A binder for this archaeal HTH arsR-type domain-containing protein faces a surface where acidic side chains lie among leucines, isoleucines and a few lysines. Covering the nonpolar groups is favorable, but a charged group stripped of water needs a new polar partner, and here the two kinds sit side by side. All the structures and binding outcomes described here come from a model, and none has been measured.

The target sequence is: MEEETNLVKFFGDNPFVRILDSLIDNIGEDYSKKEIQELAGISKASLFSHWAKLEGLNLVKVTRVFGKTKLFTLNTKSQLIKDILKFEARMIEETIPKETISVKA

The starting binder is a nanobody (VHH) with this sequence: QVQLVESGGGLVQPGGSLRLSCAASGFTFSILNMYWVRQAPGKGPEWLSHMYLYLGLTKYTDSVKGRFTISRDNAKNTLYLQMNSLKPDDTAVYYCVARGRNRPSTYYWGQGTQVTVSS

Backbone model:
Amino acid sequence: MEEETNLVKFFGDNPFVRILDSLIDNIGEDYSKKEIQELAGISKASLFSHWAKLEGLNLVKVTRVFGKTKLFTLNTKSQLIKDILKFEARMIEETIPKETISVKA
Amino acid sequence: QVQLVESGGGLVQPGGSLRLSCAASGFTFSILNMYWVRQAPGKGPEWLSHMYLYLGLTKYTDSVKGRFTISRDNAKNTLYLQMNSLKPDDTAVYYCVARGRNRPSTYYWGQGTQVTVSS
């Protein structure tokens, strides 16, 4: 059973969140839309229905173009992306027990 | 497979300094959440400092704030703990701990390095 990320736990398990989650897991890399579909584990139809929103919110940017194929990466210069990453960092902190963890392997 | 190896521990006089290193392998280092944890004899583990994800944000427990500094070198996949103004109470085994973004309940531990602060 795959453990959910903090973004999926908070925002729900849907194609938009899965795309964002996959790009954050692979920050600094670029991919074609087909590769992003495969990373996110979503259908082609789901990718198409959500892609305009990703672009409209400036969450992705084009890095390279090979003929008709564009490669995209997470737009880490977007203030919205910076705020999402800060929110995730806070959620990670909130899931750590406050005093101590008695975990010695 | 994730592996963490600590080094840099030893015997030091009160007021001295040490720099601990944690060599990390088996993953993309920059996507991990990294921690330094210590355990003194007969006591529970104390989580000293955190380094979060891509942002490089750091946080410290009050007992070490201002004296210890966490840092990392992504090119070398190495986490550091610079420890200054050491006190006898800092005597402990120090552990490097990692937690993956996609598995927040899973923690990877190094084997630890002993730090002893004594006259």

Residues are numbered sequentially along each chain, without an antibody numbering scheme. Each variant is made from the best design so far, called the parent, and compared with it. The first parent is the starting nanobody, which the model cannot place on the target with confidence.

## Variant 1: position 52

Y to R at position 52, in the binder's CDR2 loop, reduces predicted binding. An aromatic ring gives way to a flexible, positively charged chain, but neither design has a reliable pose, so contacts cannot explain the loss. The parent keeps Y52.

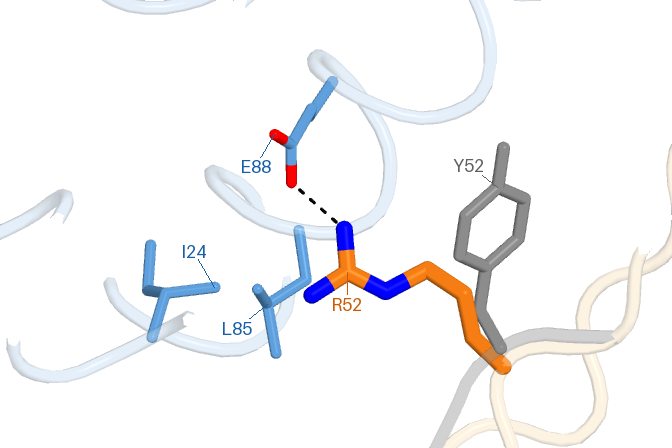
Y to R at position 52, with the old binder laid onto the new pose, the old side chain in gray, the new one in orange, and target I24, L85 and E88 in blue. Dashes in these pictures mark polar contacts in a single prediction; only those that persist from model to model count as bonds in the text.

## Variant 2: position 57

L to Q at position 57, also in CDR2, leaves predicted binding about the same. The polar glutamine only grazes target K86, and the leucine has no trustworthy placement to compare with it. L57 stays.

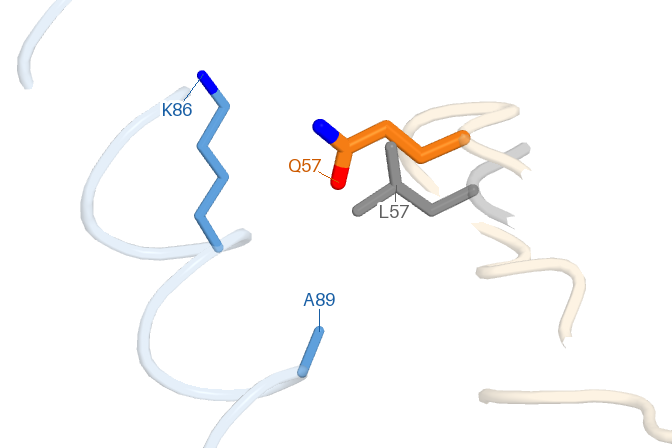
L to Q at position 57, with target K86 and A89.

## Variant 3: position 31

I to L at position 31, in CDR1, makes no appreciable difference in silico. The two nonpolar side chains differ only in where they branch, and the pose is uncertain with either. The substitution is set aside.

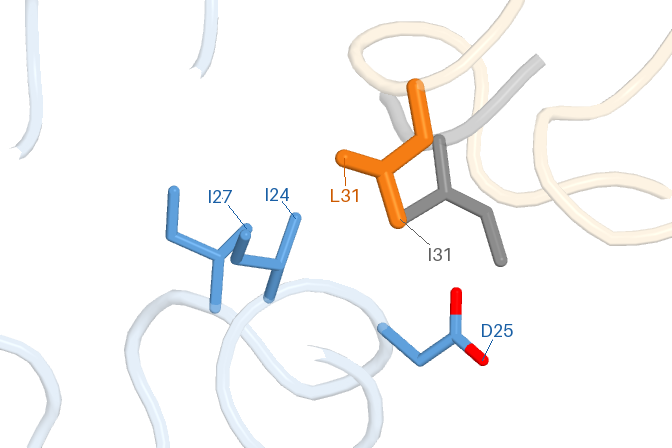
I to L at position 31, with target I24, D25 and I27.

## Variant 4: position 102

N to H at position 102, in CDR3, improves predicted binding. The complex now has a credible pose, in which the histidine hydrogen-bonds to target E2 and D25 and to the backbone of target E3, while resting against target E2, T5 and D25. Its ring offers both polar nitrogens and a flat packing surface, which plausibly suits this acidic patch. This variant becomes the parent.

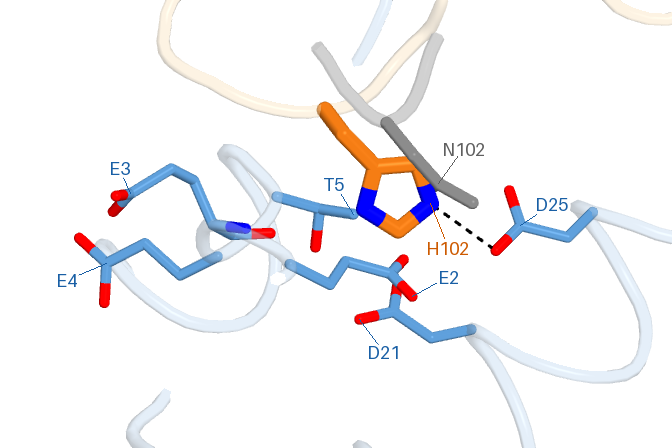
N to H at position 102, with target E2, E3, T5 and D25.

## Variant 5: position 103

With R to Q at position 103, in CDR3, predicted affinity is essentially unchanged. The arginine lies against target K9, bringing two positive charges together. Glutamine removes that pairing, contacts target E4 and hydrogen-bonds to target N6. Both residues make a backbone-to-backbone hydrogen bond with target E4, which may matter more than either side chain. R103 remains.

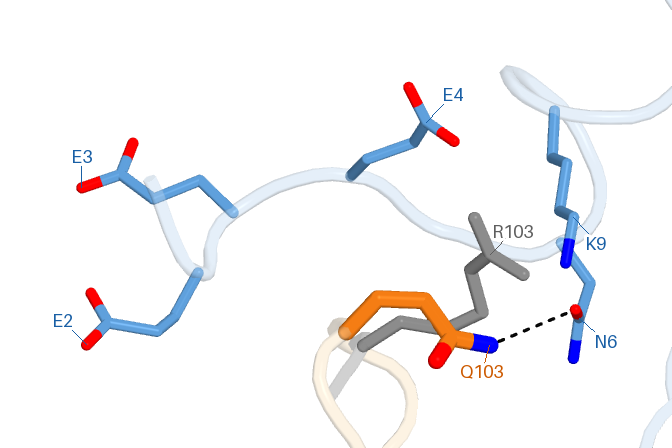
R to Q at position 103, with target E4, N6 and K9.

## Variant 6: positions 102 and 106

H to N at position 102, together with T to L at position 106, underperforms the parent in silico. The histidine's bonds to target E2, E3 and D25 are given up, and the pose becomes uncertain. Binder T106, also in CDR3, has no consistent target contact in the parent. Variant 4 suggests that losing histidine is enough to explain the decline, though the leucine's effect is not isolated. Neither substitution is kept.

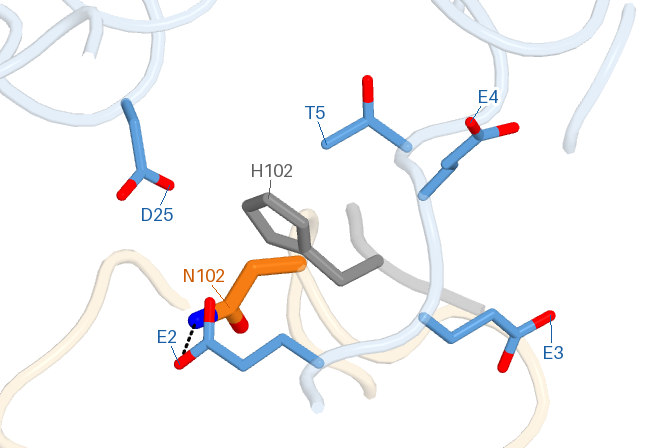
H to N at position 102, with target E2, E3, T5 and D25.

## Variant 7: position 57

L to R at position 57 is expected to hurt binding. The parent's leucine leans on target K86, whereas the arginine variant cannot be placed reliably. A lysine's hydrocarbon stem can accommodate a neutral neighbor, but its charged tip may repel an arginine. L57 is retained.

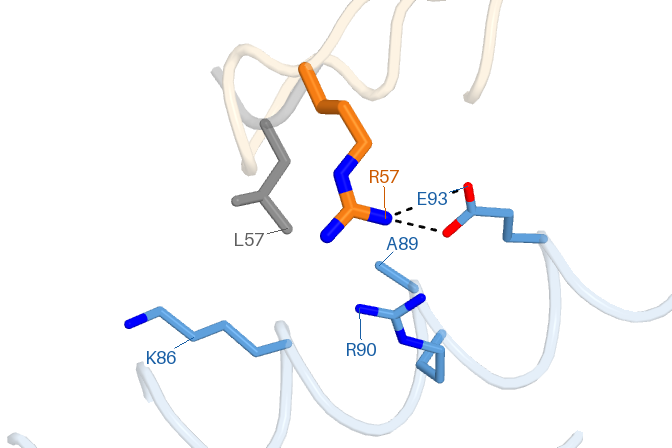
L to R at position 57, with target K86, A89, R90 and E93.

## Variant 8: position 57

L to F at position 57 is about level with the parent by the score. Phenylalanine sits against target K86 as leucine does, and the larger ring finds no additional partner. The position appears to tolerate different uncharged side chains, and the parent stays as it is.

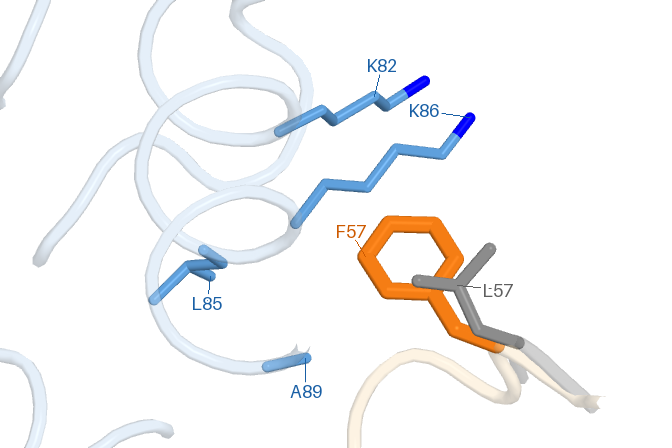
L to F at position 57, with target K82, L85, K86 and A89.

## Variant 9: position 54

Y to P at position 54, in CDR2, gives higher predicted affinity. Tyrosine contacts target I27 and T76, while proline meets target L85, and the binder shifts on the target. Binder S30 now touches target D25, and binder L32 reaches target E88 and I92. Meanwhile, binder I31 leaves target D25 and binder L57 leaves target K86.

Proline is compact, largely nonpolar and restricts the backbone, so it may shape the loop to fit the target helix. The benefit could come from that whole rearrangement. P54 is carried forward.

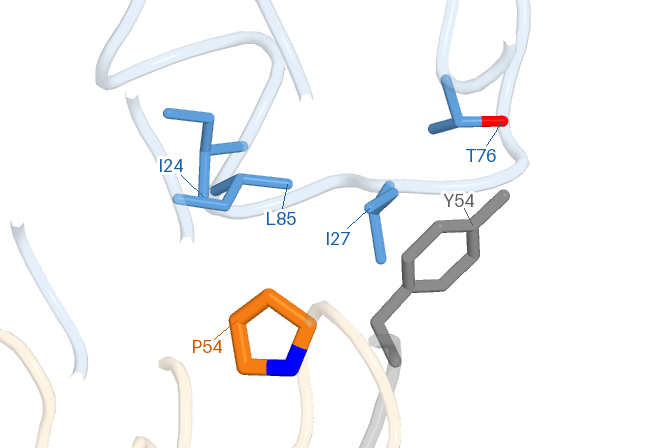
Y to P at position 54, with target I24, I27, T76 and L85.

## Variant 10: positions 101 and 107

Combining R to Y at position 101 with Y to M at position 107, both in CDR3, sharply reduces predicted binding. In the parent, R101 forms salt bridges with target D21, D25 and E88, hydrogen-bonds to the backbone of target D21, and lies against target I24 and E88. Binder Y107 rests on target P97.

The variant has no dependable pose. Neutral tyrosine cannot replace those salt bridges, which is the likeliest cause, but the two substitutions are not tested separately. Both are discarded.

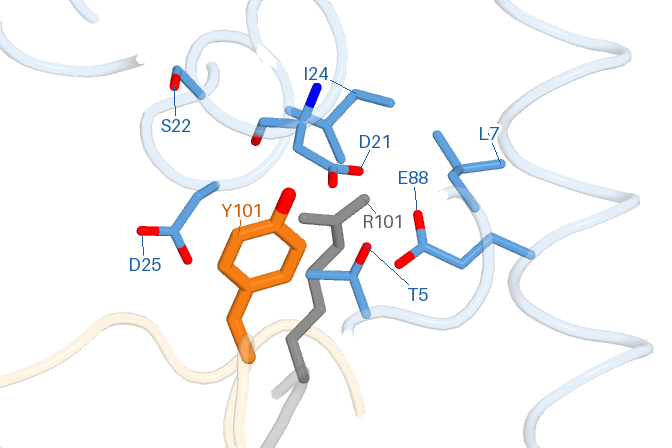
R to Y at position 101, with target D21, I24, D25 and E88.

## Variant 11: position 52

Y to W at position 52 is far inferior by the score. The parent's tyrosine fits against target L85, E88 and A89, hydrogen-bonding to E88 and to the backbone of L85. With tryptophan, the model no longer settles on a pose. The new ring is bulkier and lacks a hydroxyl, so aromatic character alone seems insufficient. Y52 stays.

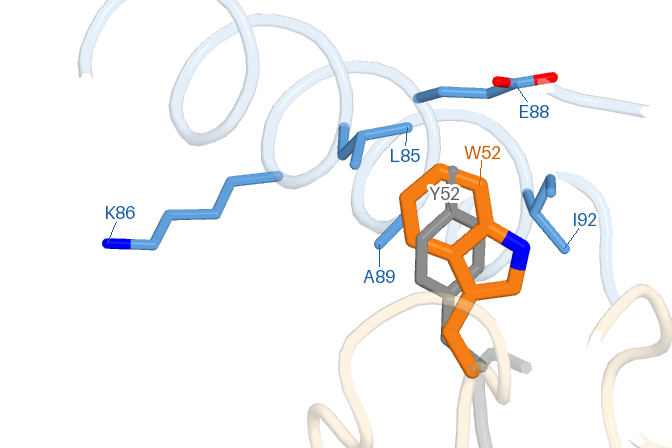
Y to W at position 52, with target L85, E88, A89 and I92.

## Variant 12: position 50

Predicted binding holds steady with H to S at position 50, in CDR2. Histidine only brushes target E93 and I96, and the shorter serine makes no lasting contact. Elsewhere, binder Y52 gains contact with target I92, binder K59 meets target E93, and binder R99 hydrogen-bonds to the backbone of target I92. These adjustments bring no clear net benefit, and H50 remains.

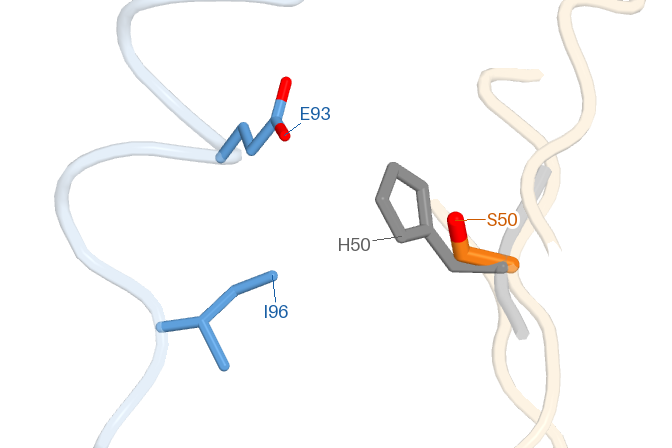
H to S at position 50, with target E93 and I96.

## Variant 13: position 54

P to S at position 54 makes predicted affinity much lower. Proline's contact with target L85 gives way to an uncertain pose. Serine is also small, so proline's advantage over tyrosine probably involves more than removing bulk, perhaps its rigidity or its nonpolar ring. The parent keeps P54.

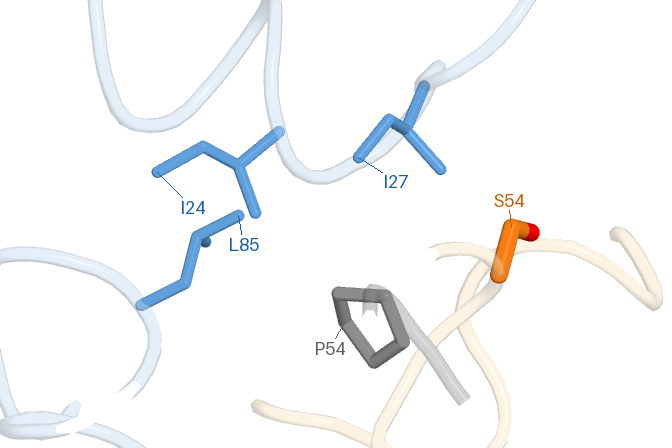
P to S at position 54, with target I24, I27 and L85.

## Variant 14: position 52

Y to K at position 52 underperforms badly in silico. Tyrosine's packing and hydrogen bonds around target L85, E88 and A89 are given up, and no convincing pose replaces them. Lysine could in principle pair with target E88, but positive charge appears to be a poor substitute for the ring and hydroxyl, consistent with the earlier arginine result. Y52 is retained.

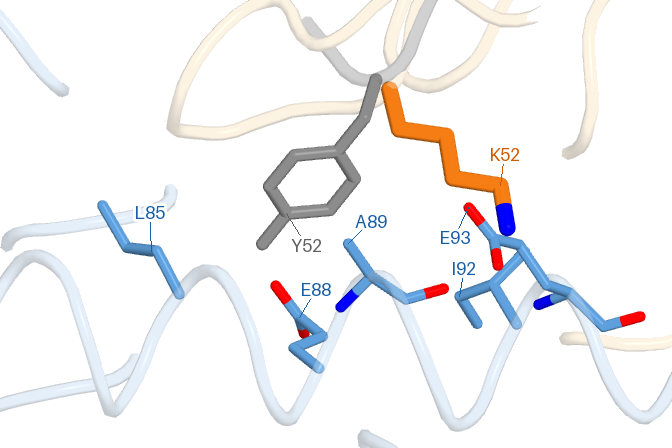
Y to K at position 52, with the variant laid onto the earlier design's pose beside target L85, E88, A89, I92 and E93.

## Variant 15: positions 54 and 99

P to D at position 54, paired with R to K at position 99 in CDR3, is expected to hurt binding greatly. In the parent, P54 contacts target L85, while R99 lies along target I92 and hydrogen-bonds to target T95. The variant cannot be placed with confidence. Aspartate removes proline's constraint and puts charge near a leucine, a plausible cause given the serine result, although the lysine may contribute. Neither is adopted.

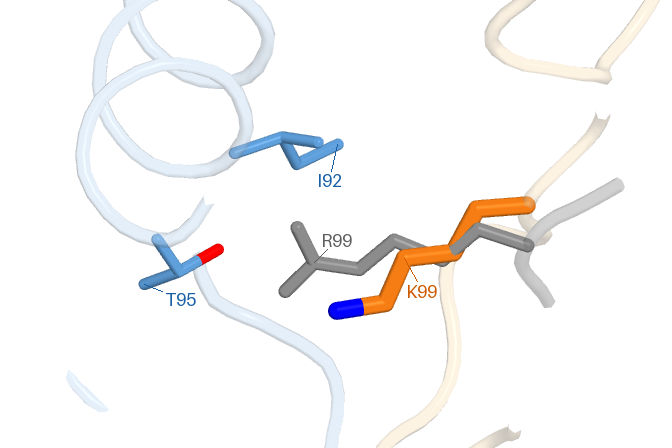
R to K at position 99, with target I92 and T95.

## Variant 16: position 99

R to Q at position 99 improves predicted binding by a large margin. Glutamine itself scarcely reaches target I92 and loses arginine's hydrogen bond to target T95. The gains lie elsewhere: binder Y52 contacts target I92, binder K59 contacts target E93, and binder H102 makes a backbone-to-backbone hydrogen bond with target E3.

A shorter, neutral side chain may let its neighbors settle more closely. However, two of these gains also appear in variant 12 without benefit, so contacts explain the result only in part. This variant becomes the parent.

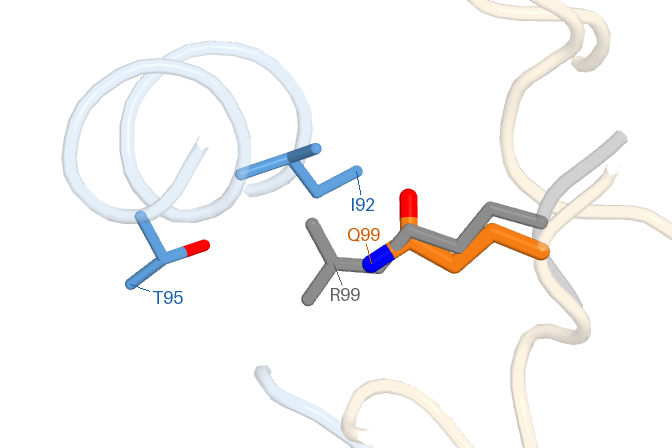
R to Q at position 99, with target I92 and T95.

## Variant 17: position 55

L to M at position 55, in CDR2, performs much like the parent in silico. Methionine keeps leucine's contacts with target L85 and K86 and extends to target K82, but binder P54 loses its contact with target L85. The gain and loss may cancel. L55 stays.

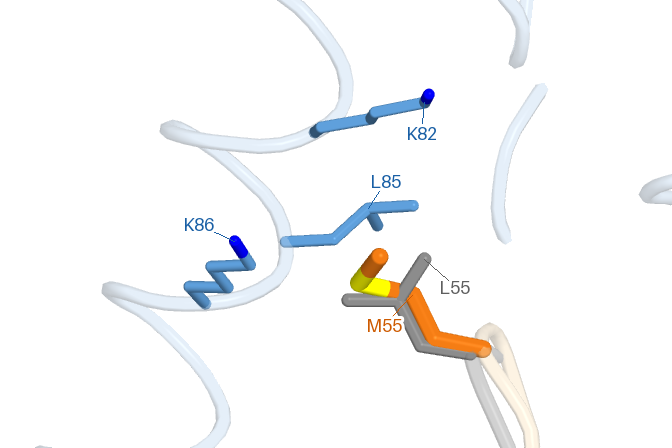
L to M at position 55, with target K82, L85 and K86.

## Variant 18: positions 53 and 102

L to G at position 53, in CDR2, together with H to R at position 102, outperforms the parent in silico. Neither residue at position 53 has a persistent target contact. At position 102, arginine keeps the contact with target T5 and replaces histidine's hydrogen bond to target D25 with a salt bridge, giving up target E2 and E3.

Packing is gained between binder I31 and target D25, binder R101 and target E88, and binder P104 and target N6. Binder S30 lets go of target D25, and binder L32 of target E88. The new charge suits an acidic patch, but glycine could also help by letting CDR2 bend differently, so neither can take sole credit. Both are carried forward.

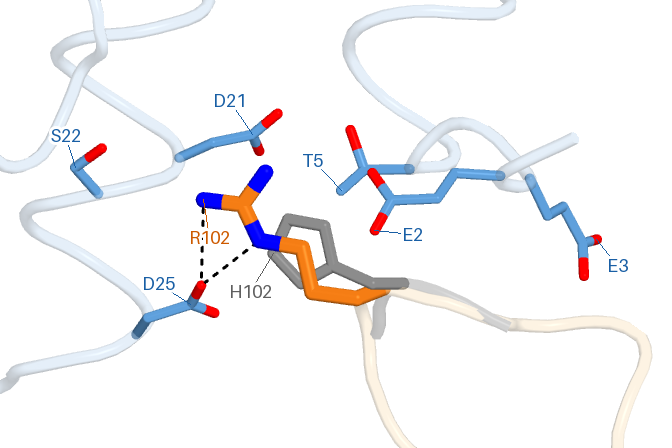
H to R at position 102, with target E2, E3, T5 and D25.

## Variant 19: position 103

R to Q at position 103, made on this newer parent, again leaves predicted binding about unchanged. Either residue only skims target E3, and a new contact between binder N33 and target I92 brings no evident advantage. R103 is kept.

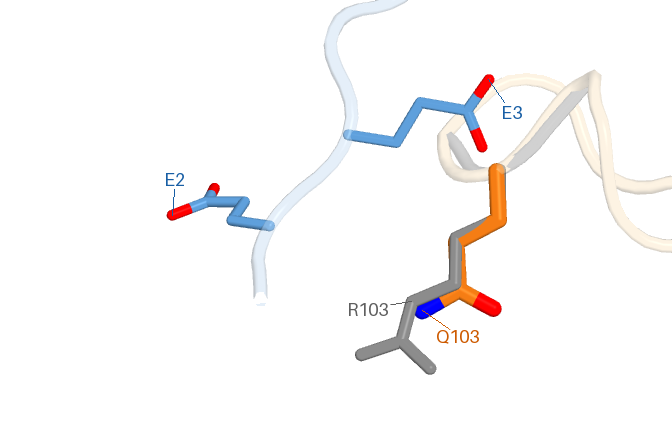
R to Q at position 103, with target E2 and E3.

## The resulting design

The best design is variant 18, whose predicted binding is far better than that of the starting nanobody and whose interface is modelled with confidence. It carries L to G at position 53, Y to P at position 54, R to Q at position 99 and N to R at position 102.

Its sequence is: QVQLVESGGGLVQPGGSLRLSCAASGFTFSILNMYWVRQAPGKGPEWLSHMYGPLGLTKYTDSVKGRFTISRDNAKNTLYLQMNSLKPDDTAVYYCVAQGRRRPSTYYWGQGTQVTVSS

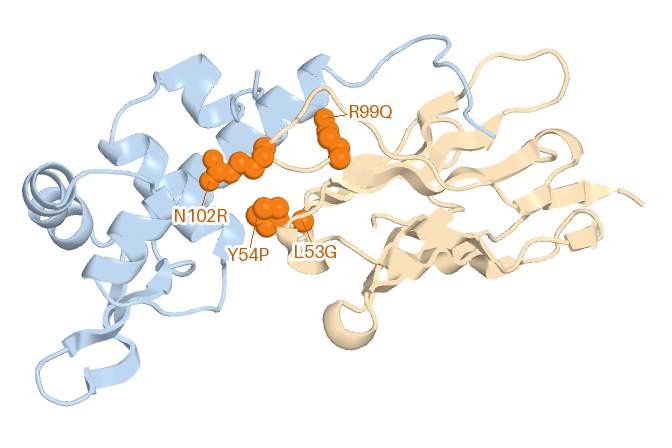
The whole final complex, with the target in pale blue, the binder in pale orange and the side chains that differ from the start as orange spheres.

## What this target wants from a binder

The predictions favor positive charge in CDR3 where it meets the target's acidic cluster. Binder R101 bridges target D21, D25 and E88, and position 102 engages target D25 through histidine or arginine, the latter tested only alongside G53. At position 99, near target I92, neutral glutamine is strongly preferred to arginine despite making less direct contact.

Against the target helix that includes L85 and I92, the predictions favor a closely fitted CDR2: tyrosine at position 52 for packing and hydrogen bonds, proline at 54 against target I24 and L85, and a nonpolar leucine or methionine at 55. Binder K59 adds a salt bridge to target E93, and binder Y35, P45, W47 and Y107 together cover target I96, P97 and T100, although no variant tests these contacts individually. Binder positions 50 and 103 tolerate the substitutions tried.

The predictions argue against replacing binder Y52 with a larger ring or a positive side chain, exchanging P54 for a small polar residue, or placing arginine at position 57 when it faces target K86. Removing the charge of binder R101 is probably also costly. Overall, they favor positive groups placed directly at the target's carboxylates, with well-fitted, uncharged side chains over its nonpolar patches.